Client: The target is enoyl-CoA hydratase from Actinomycetes, with this sequence: MAAIRAFPRPVVGAVNGPAAGVGVSLALACDLTVATKSSYFLVALTKVGLMPDGGATALVAASIGRARAMKMALLAERLPAREALTAGLIADVYSDDEFASAVENLTRRLTNGPGDASRWTKDAVNDATLTELDNAFARERNGQLELLATPDFEEGVTAFRKKRPAAFRRT

The starting design is a 79-residue minibinder: GEILLIEISPDSNDEETEILGIQKVKIKRIKDGKISQVNALSIRDPDGKPKPEIDEENSKFDDEKEKEEFKKLVEKILS

Predicted structure:
Amino acid sequence: MAAIRAFPRPVVGAVNGPAAGVGVSLALACDLTVATKSSYFLVALTKVGLMPDGGATALVAASIGRARAMKMALLAERLPAREALTAGLIADVYSDDEFASAVENLTRRLTNGPGDASRWTKDAVNDATLTELDNAFARERNGQLELLATPDFEEGVTAFRKKRPAAFRRT
Amino acid sequence: GEILLIEISPDSNDEETEILGIQKVKIKRIKDGKISQVNALSIRDPDGKPKPEIDEENSKFDDEKEKEEFKKLVEKILS
């Protein structure tokens, strides 16, 4: 994720179908992210007693605000591509039939654009909007290491493998 | 100039893919009319580490140094 932010030219994210977990983190770390109409975004690691990672907590919150970020992260709810566009998670949505040509056109426009100006613009937007991303990497890493050692994670994985609802600890 | 294109799609349309975040990822560098491409699964692959593989048929490199720099960049993106 940090390498995408550090890359000195535009990075396009093209989501073609459901983006989940680290796929959401990869998609939102890109500078310009587009999706097919049939796509949705989902952070579901809480279903096995874990938390989002790859910077997703900061990337989602920076894009759509605290309330929608909490709904996605705590409830593991799918965010369909059209709602993601309206909420500001992604830049554009295309029909599935038009997606490949739309992405090709977008990349061509960026490739033909001014390289130095694009770099300075990307860095300025990121510096203004992603101030908490490094903190999120550290918090997610530390939190995930703790969660991996919990009984809830063990139960979450067991329940998932046995195709039954998880019975998380109530205390 | 130069851009990266990161294409993201599900590995399958089942619950395991959604919960564990198993994704097909294709990373393309587009520079001066050349395309370099790597295919990988996401880091959260339950069966192991991502195994990025250069798509030699669909990639162009000026020399081995450029190819190695691209491999390192992809590893950092996926790490």
């Amino acid at each position: 994720m940090a390498a995408i932010r550090a890359f000195p030219r535009p990075v396009v994210g093209a989501v073609n179908g459901p983006a989940a977990g680290v796929g959401v983190s990869l998609a939102l770390a890109c500078d310009l992210t587009v999706a097919t109409k049939s796509s949705y975004f989902l952070v579901a690691l809480t279903k096995v007693g874990l938390m989002p990672d790859g910077g997703a907590t900061a990337l989602v919150a920076a894009s759509i605000g605290r309330a929608r970020a909490m709904k996605m992260a705590l409830l593991a709810e799918r965010l369909p591509a059209r709602e993601a566009l309206t909420a500001g998670l992604i830049a554009d949505v295309y029909s599935d039939d038009e997606f490949a040509s739309a992405v090709e056109n977008l990349t061509r426009r960026l490739t033909n654009g001014p390289g130095d100006a694009s770099r300075w613009t990307k860095d300025a937007v990121n510096d203004a909007t992603l101030t908490e991303l490094d903190n999120a990497f550290a918090r997610e890493r530390n939190g995930q290491l703790e969660l991996l050692a919990t009984p809830d994670f063990e139960e979450g994985v067991t329940a998932f493998r046995k195709k039954r609802p998880a019975a998380f600890r109530r205390t | 100039g130069e851009i990266l294109l990161i294409e993201i799609s599900p590995d399958s349309n089942d619950e395991e893919t959604e919960i564990l975040g198993i994704q097909k990822v294709k990373i393309k560098r587009i520079k001066d009319g050349k395309i370099s491409q790597v295919n990988a699964l996401s880091i959260r692959d339950p069966d192991g580490k991502p195994k990025p593989e250069i798509d030699e048929e669909n990639s162009k490199f000026d020399d081995e140094k450029e190819k190695e720099e691209f491999k390192k960049l992809v590893e950092k993106i996926l790490s």

Consultant: Every structure and outcome here is a computed prediction, with no binding measurements behind it.

Client: Binder L4, in the first strand, rests against target F7 and V11 and forms backbone hydrogen bonds with target P10 and V12. Describe the change in predicted affinity resulting from L4→D.

Consultant: Predicted affinity falls sharply, and the binder can no longer be placed reliably on the target. Aspartate probably puts a charge on a nonpolar patch, where shedding its water is costly. The starting design remains the current lead.

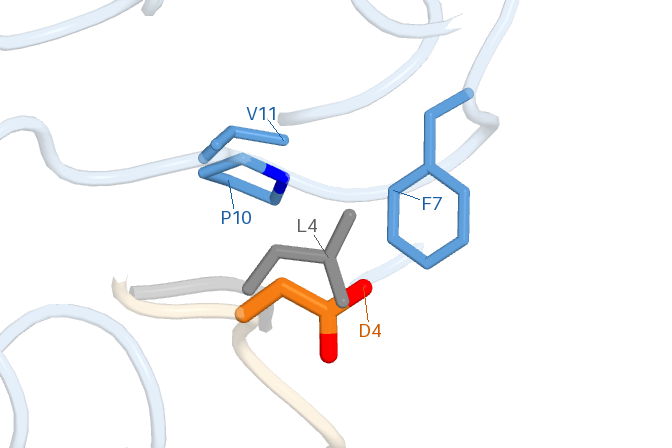
L4→D beside target F7, P10 and V11, with the old side chain gray, the new one orange and target residues blue. Here and below, any dashes link polar atoms that lie close in one sampled model; the description keeps to bonds found in a majority of the models.

Client: Binder K76, in the second helix, only grazes target M1 and A3. Assess whether K76→I damages binding.

Consultant: It does; predicted binding suffers. Isoleucine settles against target A3 and some contacts appear elsewhere, but binder E2 leaves target F7 and binder Q23 loses its hydrogen bond to target P18. A side chain that branches so near the backbone may sit awkwardly in this helix.

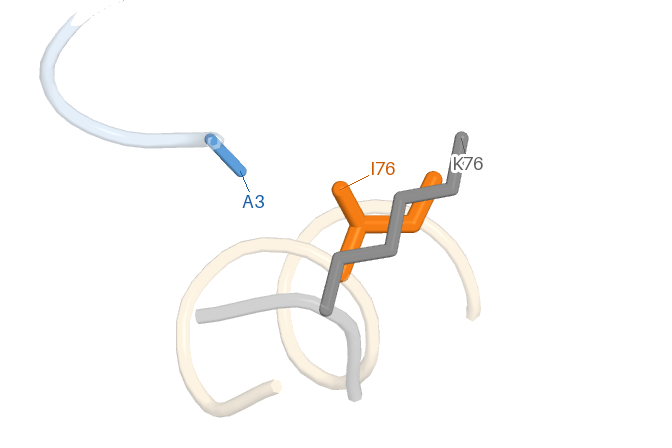
K76→I beside target A3.

Client: Binder E18, in the first helix, touches target Y40 and L42, hydrogen-bonds to that tyrosine and forms a salt bridge with target R78. What's the verdict on E18→D?

Consultant: Neutral. Predicted binding is about the same. The shorter aspartate gives up those contacts and just brushes target A20, while binder L20 meets target F160. Either that compensates or the glutamate's contacts contribute little. The replacement is not kept.

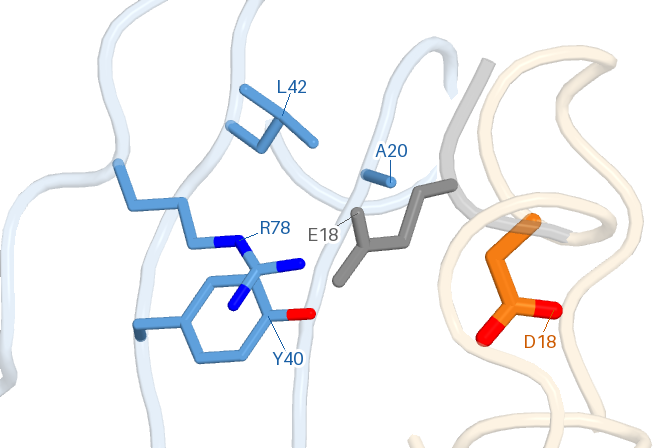
E18→D with target A20, Y40, L42 and R78.

Client: Binder I6, in the first strand, lies against target I4, V11 and C30, with backbone hydrogen bonds to target V12 and A14. Does I6→Q strengthen binding?

Consultant: No, predicted binding stays about the same. Glutamine keeps those contacts and hydrogen-bonds to the backbone of target L26, which may offset the cost of burying its polar tip. Binder V25 loses contact with that leucine, and binder Q23 loses its hydrogen bond to target A20. The current lead keeps I6.

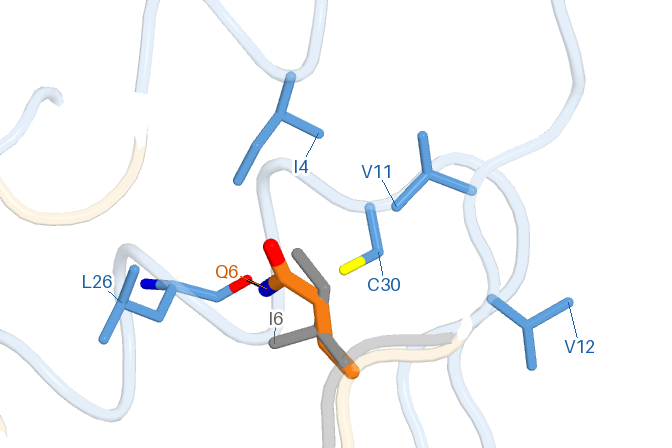
I6→Q among target I4, V11, V12, L26 and C30.

Client: Back to binder K76 and its glancing contact with target M1 and A3. How would K76→A change engagement with the target?

Consultant: It leaves predicted engagement essentially unchanged and is not adopted. Alanine skims the same residues. Lysine thus seems dispensable, which suggests that isoleucine's penalty comes from its shape rather than from the lost charge.

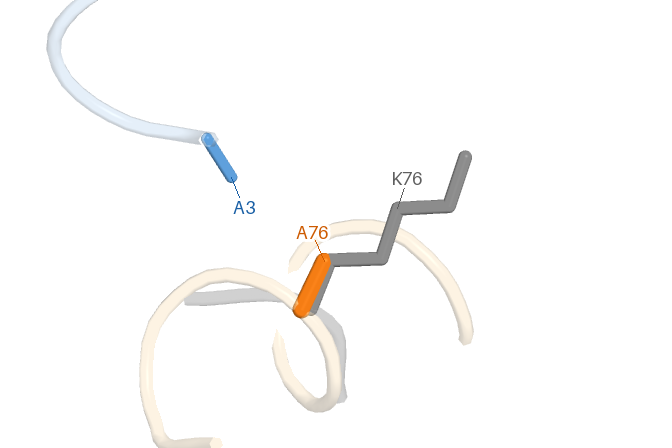
K76→A beside target A3.

Client: Binder I77, in the second helix, leans on target I4. Classify the I77→Y candidate as affinity-enhancing, affinity-reducing or neutral.

Consultant: Affinity-reducing, by prediction. Tyrosine touches target A3 and I4 and makes a backbone hydrogen bond with target M1, and binder K76 also reaches target A3. However, binder L73 parts from target F7, so the bulky ring may be nudging the helix out of place.

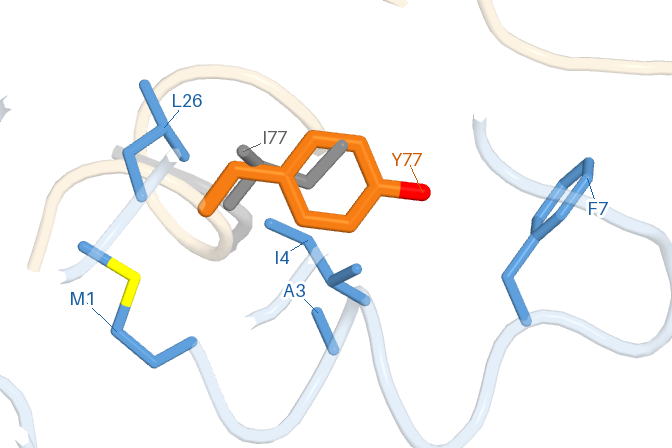
I77→Y with target M1, A3, I4, F7 and L26.

Client: Binder E56 sits in a loop with no lasting target contact. Describe the change in predicted affinity from E56→K.

Consultant: Predicted affinity falls. Lysine has no steady partner on the target either. Binder E15 gains contact with target F160, and binder D45 with target G21 and V22, while binder Q23 loses its hydrogen bond to target P18. These shifts don't clearly explain the decline.

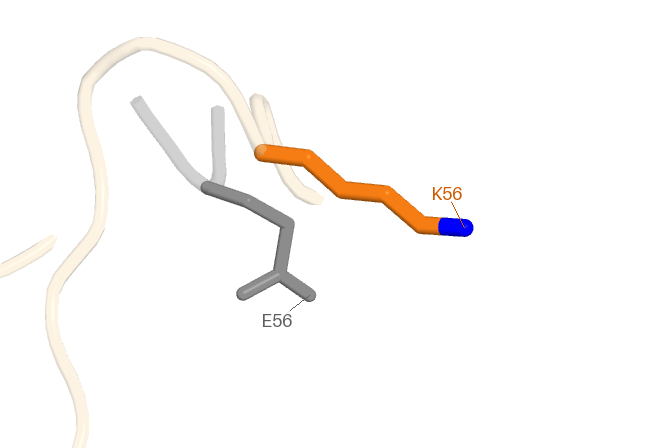
E56→K, with no target residue close enough to draw.

Client: Binder I8, in the first strand, forms backbone hydrogen bonds with target A14 and N16 and nestles against target L26 and A27. Assess whether I8→P damages binding.

Consultant: It does; modelled binding suffers. Only faint contacts remain at this position, and binder L5 loses target T107. Proline lacks a backbone NH and restricts the chain's shape, so it probably disrupts the pairing between binder and target strands.

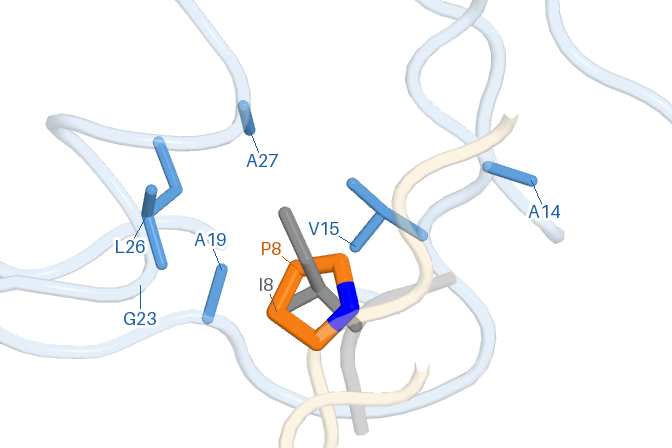
I8→P near target A14, V15, G23, L26 and A27.

Client: Binder I43, in the third strand, just brushes target V22. What's the verdict on I43→G?

Consultant: Favourable: predicted binding improves, and this candidate becomes the current lead. Glycine holds no target contact itself, but binder R44 now meets target L45 and binder D47 forms a salt bridge with target R161. Binder Q23 loses its hydrogen bond to target P18. Glycine's flexibility may let the neighbouring residues reach the target.

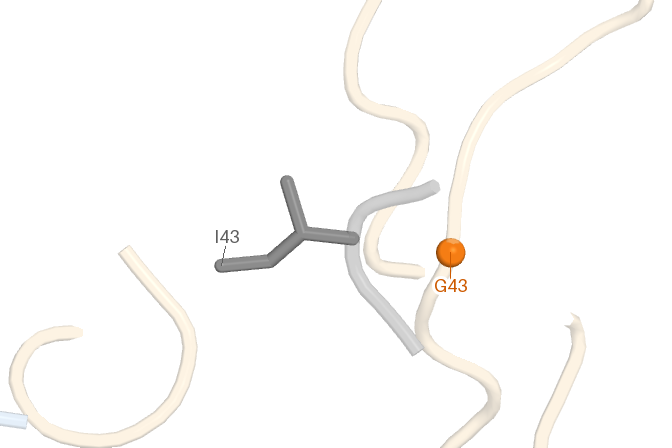
I43→G, with no target residue close enough to draw.

Client: Binder E66, in the second helix, has no persistent target contact. Does E66→D strengthen binding?

Consultant: No, computed binding stays about the same, so E66 remains. Aspartate doesn't engage the target either, and keeping the same charge outside the interface probably disturbs little.

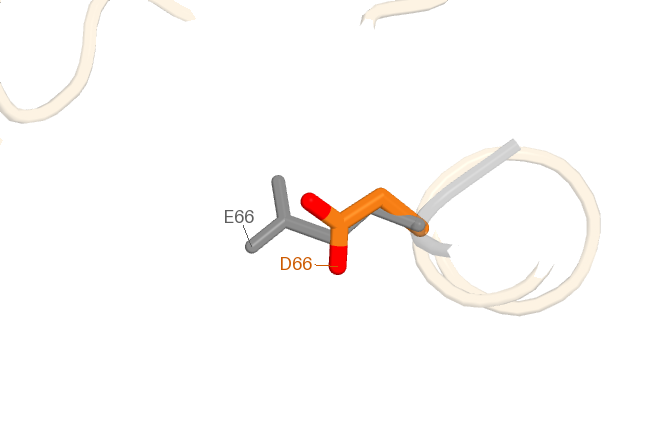
E66→D, with no target residue in view.

Client: Binder S12 is a loop residue without a steady target partner. How would S12→K change engagement?

Consultant: Predicted engagement is much the same, and serine stays. Lysine finds no stable contact, so its added length and charge apparently go unused.

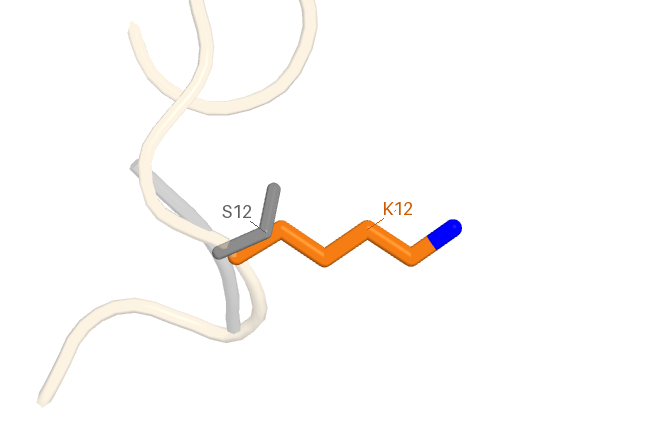
S12→K, with no target residue close enough to show.

Client: Binder L41, in the third strand, also lacks a lasting target contact. How would you classify L41→T?

Consultant: Neutral in predicted affinity, and not carried forward. Threonine likewise stays out of the interface, and its general preference for strands may explain why it is tolerated.

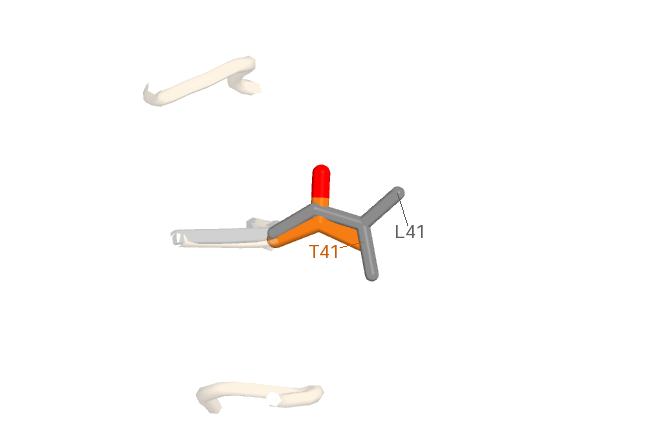
L41→T, with no target residue in view.

Client: Binder P10, in the first strand, rests on target G17 and P18. Describe the change in predicted affinity from P10→E.

Consultant: Predicted affinity holds steady. Glutamate trades those contacts for a backbone hydrogen bond with target N16. Binder I8 reaches target V15 and binder N13 engages target Y40 and R78, while binder Q23 loses its hydrogen bond to target A20. Gains and losses seem to cancel, and the current lead keeps its proline.

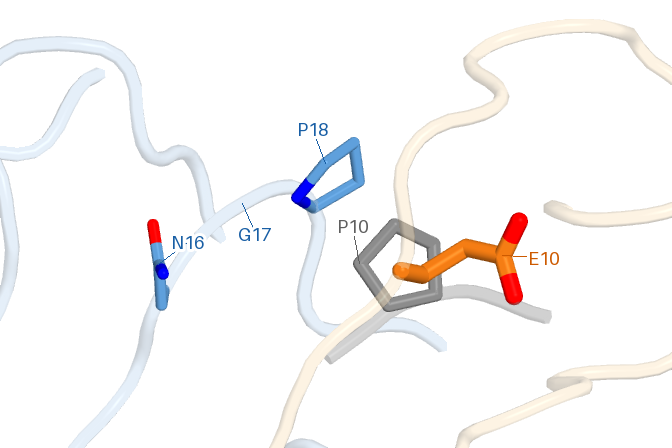
P10→E beside target N16, G17 and P18.

Client: In the current lead, I3 of the first strand contacts target P10, T107, L110 and T111. Assess whether I3→V damages binding.

Consultant: It doesn't; predicted binding is stable. Valine loses target P10 but holds the rest, and binder I30 picks up target T107. A slightly smaller branched hydrophobic side chain appears sufficient, though the replacement is not adopted.

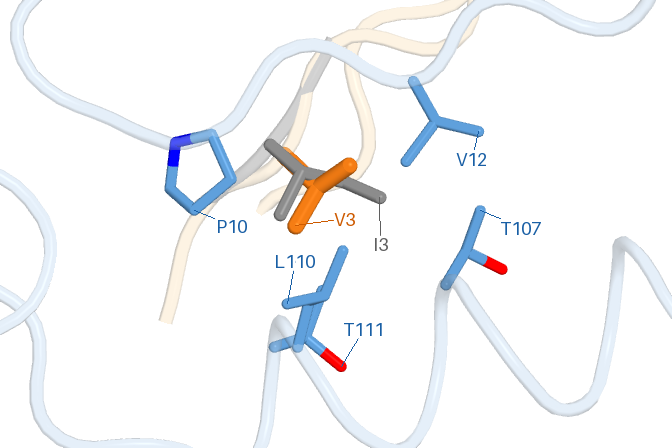
I3→V among target P10, V12, T107, L110 and T111.

Client: Return to binder I8, with its backbone bonded to target A14 and N16 and its side chain against target L26 and A27. What's the verdict on I8→G?

Consultant: Unfavourable, with weaker predicted binding. The backbone bonds survive but the side-chain packing vanishes, and contacts shift around binder E2, I6 and Q23. Both glycine and proline lose that packing, which suggests it matters, although glycine may also loosen the strand.

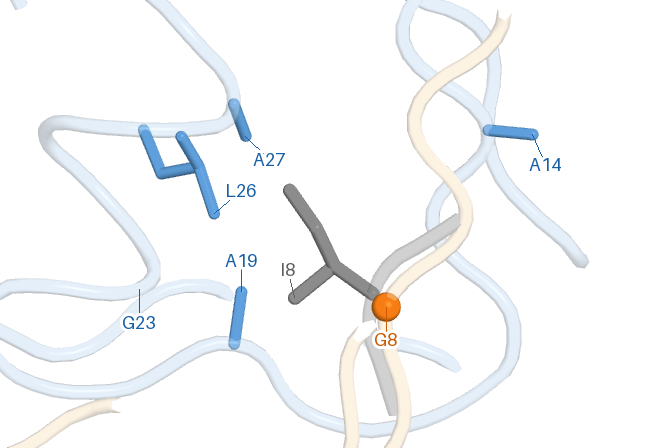
I8→G near target A14, A19, G23, L26 and A27.

Client: Binder K51, in the fourth strand, makes no consistent target contact. Does K51→F strengthen binding?

Consultant: Yes, it strengthens predicted binding, and this candidate, which retains I43→G, becomes the current lead. Phenylalanine doesn't settle on the target, yet binder I8 gains contact with target G23, binder L20 with target F160, and binder Q23 with target A20. The effect looks indirect, perhaps through a steadier binder fold, but the contacts don't establish the cause.

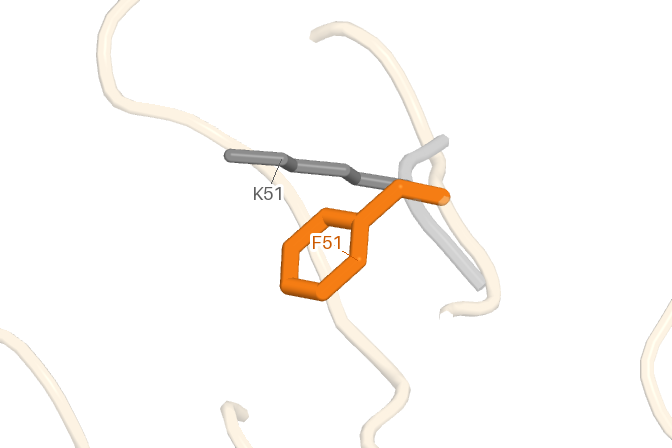
K51→F, with no target residue close enough to draw.

Client: Binder S12 still has no steady target partner. How would S12→K change engagement in this new background?

Consultant: It again leaves predicted engagement about level and is not kept. Lysine stays unengaged, and binder I30 loses target T111 at little apparent cost.

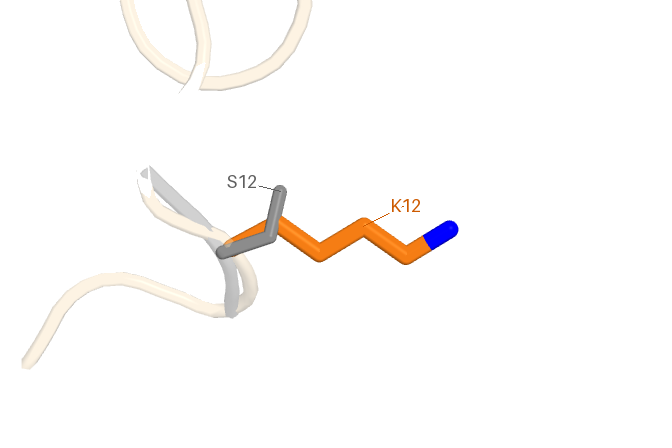
S12→K, with no target residue in view.

Client: Binder I77 now has a backbone hydrogen bond with target M1 as well as its contact with target I4. Classify the I77→L candidate.

Consultant: Predicted to be affinity-reducing. Leucine keeps both interactions and adds target A3, while binder S79 bonds to target M1 and binder I30 meets target T107. But binder E2 loses its packing against target R9, binder I8 against target G23, and binder Q23 against target A20. As with tyrosine, a different shape may gain local contact at the expense of the wider fit.

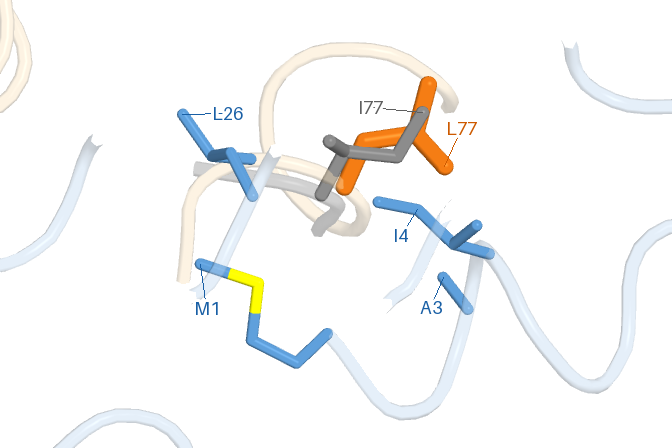
I77→L with target M1, A3, I4 and L26.

Client: Which design comes out best overall?

Consultant: The one carrying I43→G and K51→F, which is predicted to bind far better than the start, with a confidently modelled interface. Its sequence is: GEILLIEISPDSNDEETEILGIQKVKIKRIKDGKISQVNALSGRDPDGKPFPEIDEENSKFDDEKEKEEFKKLVEKILS

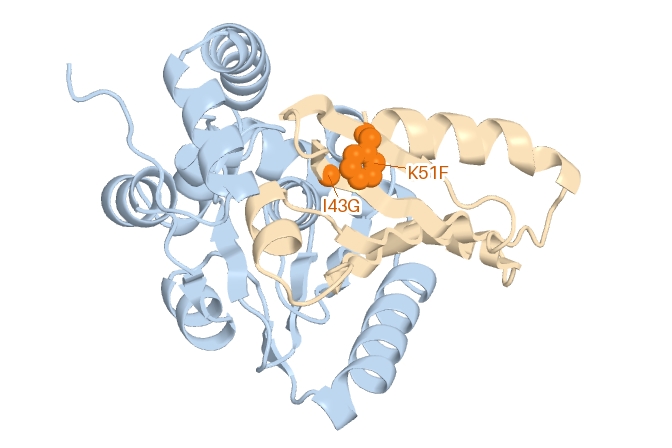
The final complex, with the target pale blue, the binder pale orange and the replacements I43→G and K51→F as orange spheres.

Client: What does this target want from a binder?

Consultant: The predictions favour a binder strand whose L4, I6 and I8 pair through the backbone with target P10, V12, A14 and N16. They favour hydrophobic side chains at binder position 4, against target F7 and V11, and position 8, against target L26 and A27. Binder position 3 accepts isoleucine or valine, and position 6 tolerates a glutamine that finds a hydrogen-bond partner.

Around that strand, isoleucine is the best of the residues tried at binder position 77, against target I4. Binder I19 and L20 offer nonpolar surfaces to target F160, and binder R44 and D47 complement the charges of target D53 and R161, though none of these is tested directly. Glycine at binder position 43 and phenylalanine at 51 seem to help indirectly, whereas the salt bridge from binder E18 appears dispensable.

In the binder, the predictions argue most strongly against aspartate at position 4, and also against proline or glycine at 8, lysine at 56, isoleucine at 76, and tyrosine or leucine at 77. They favour preserving the strand pairing and its hydrophobic packing over adding contacts around target A3.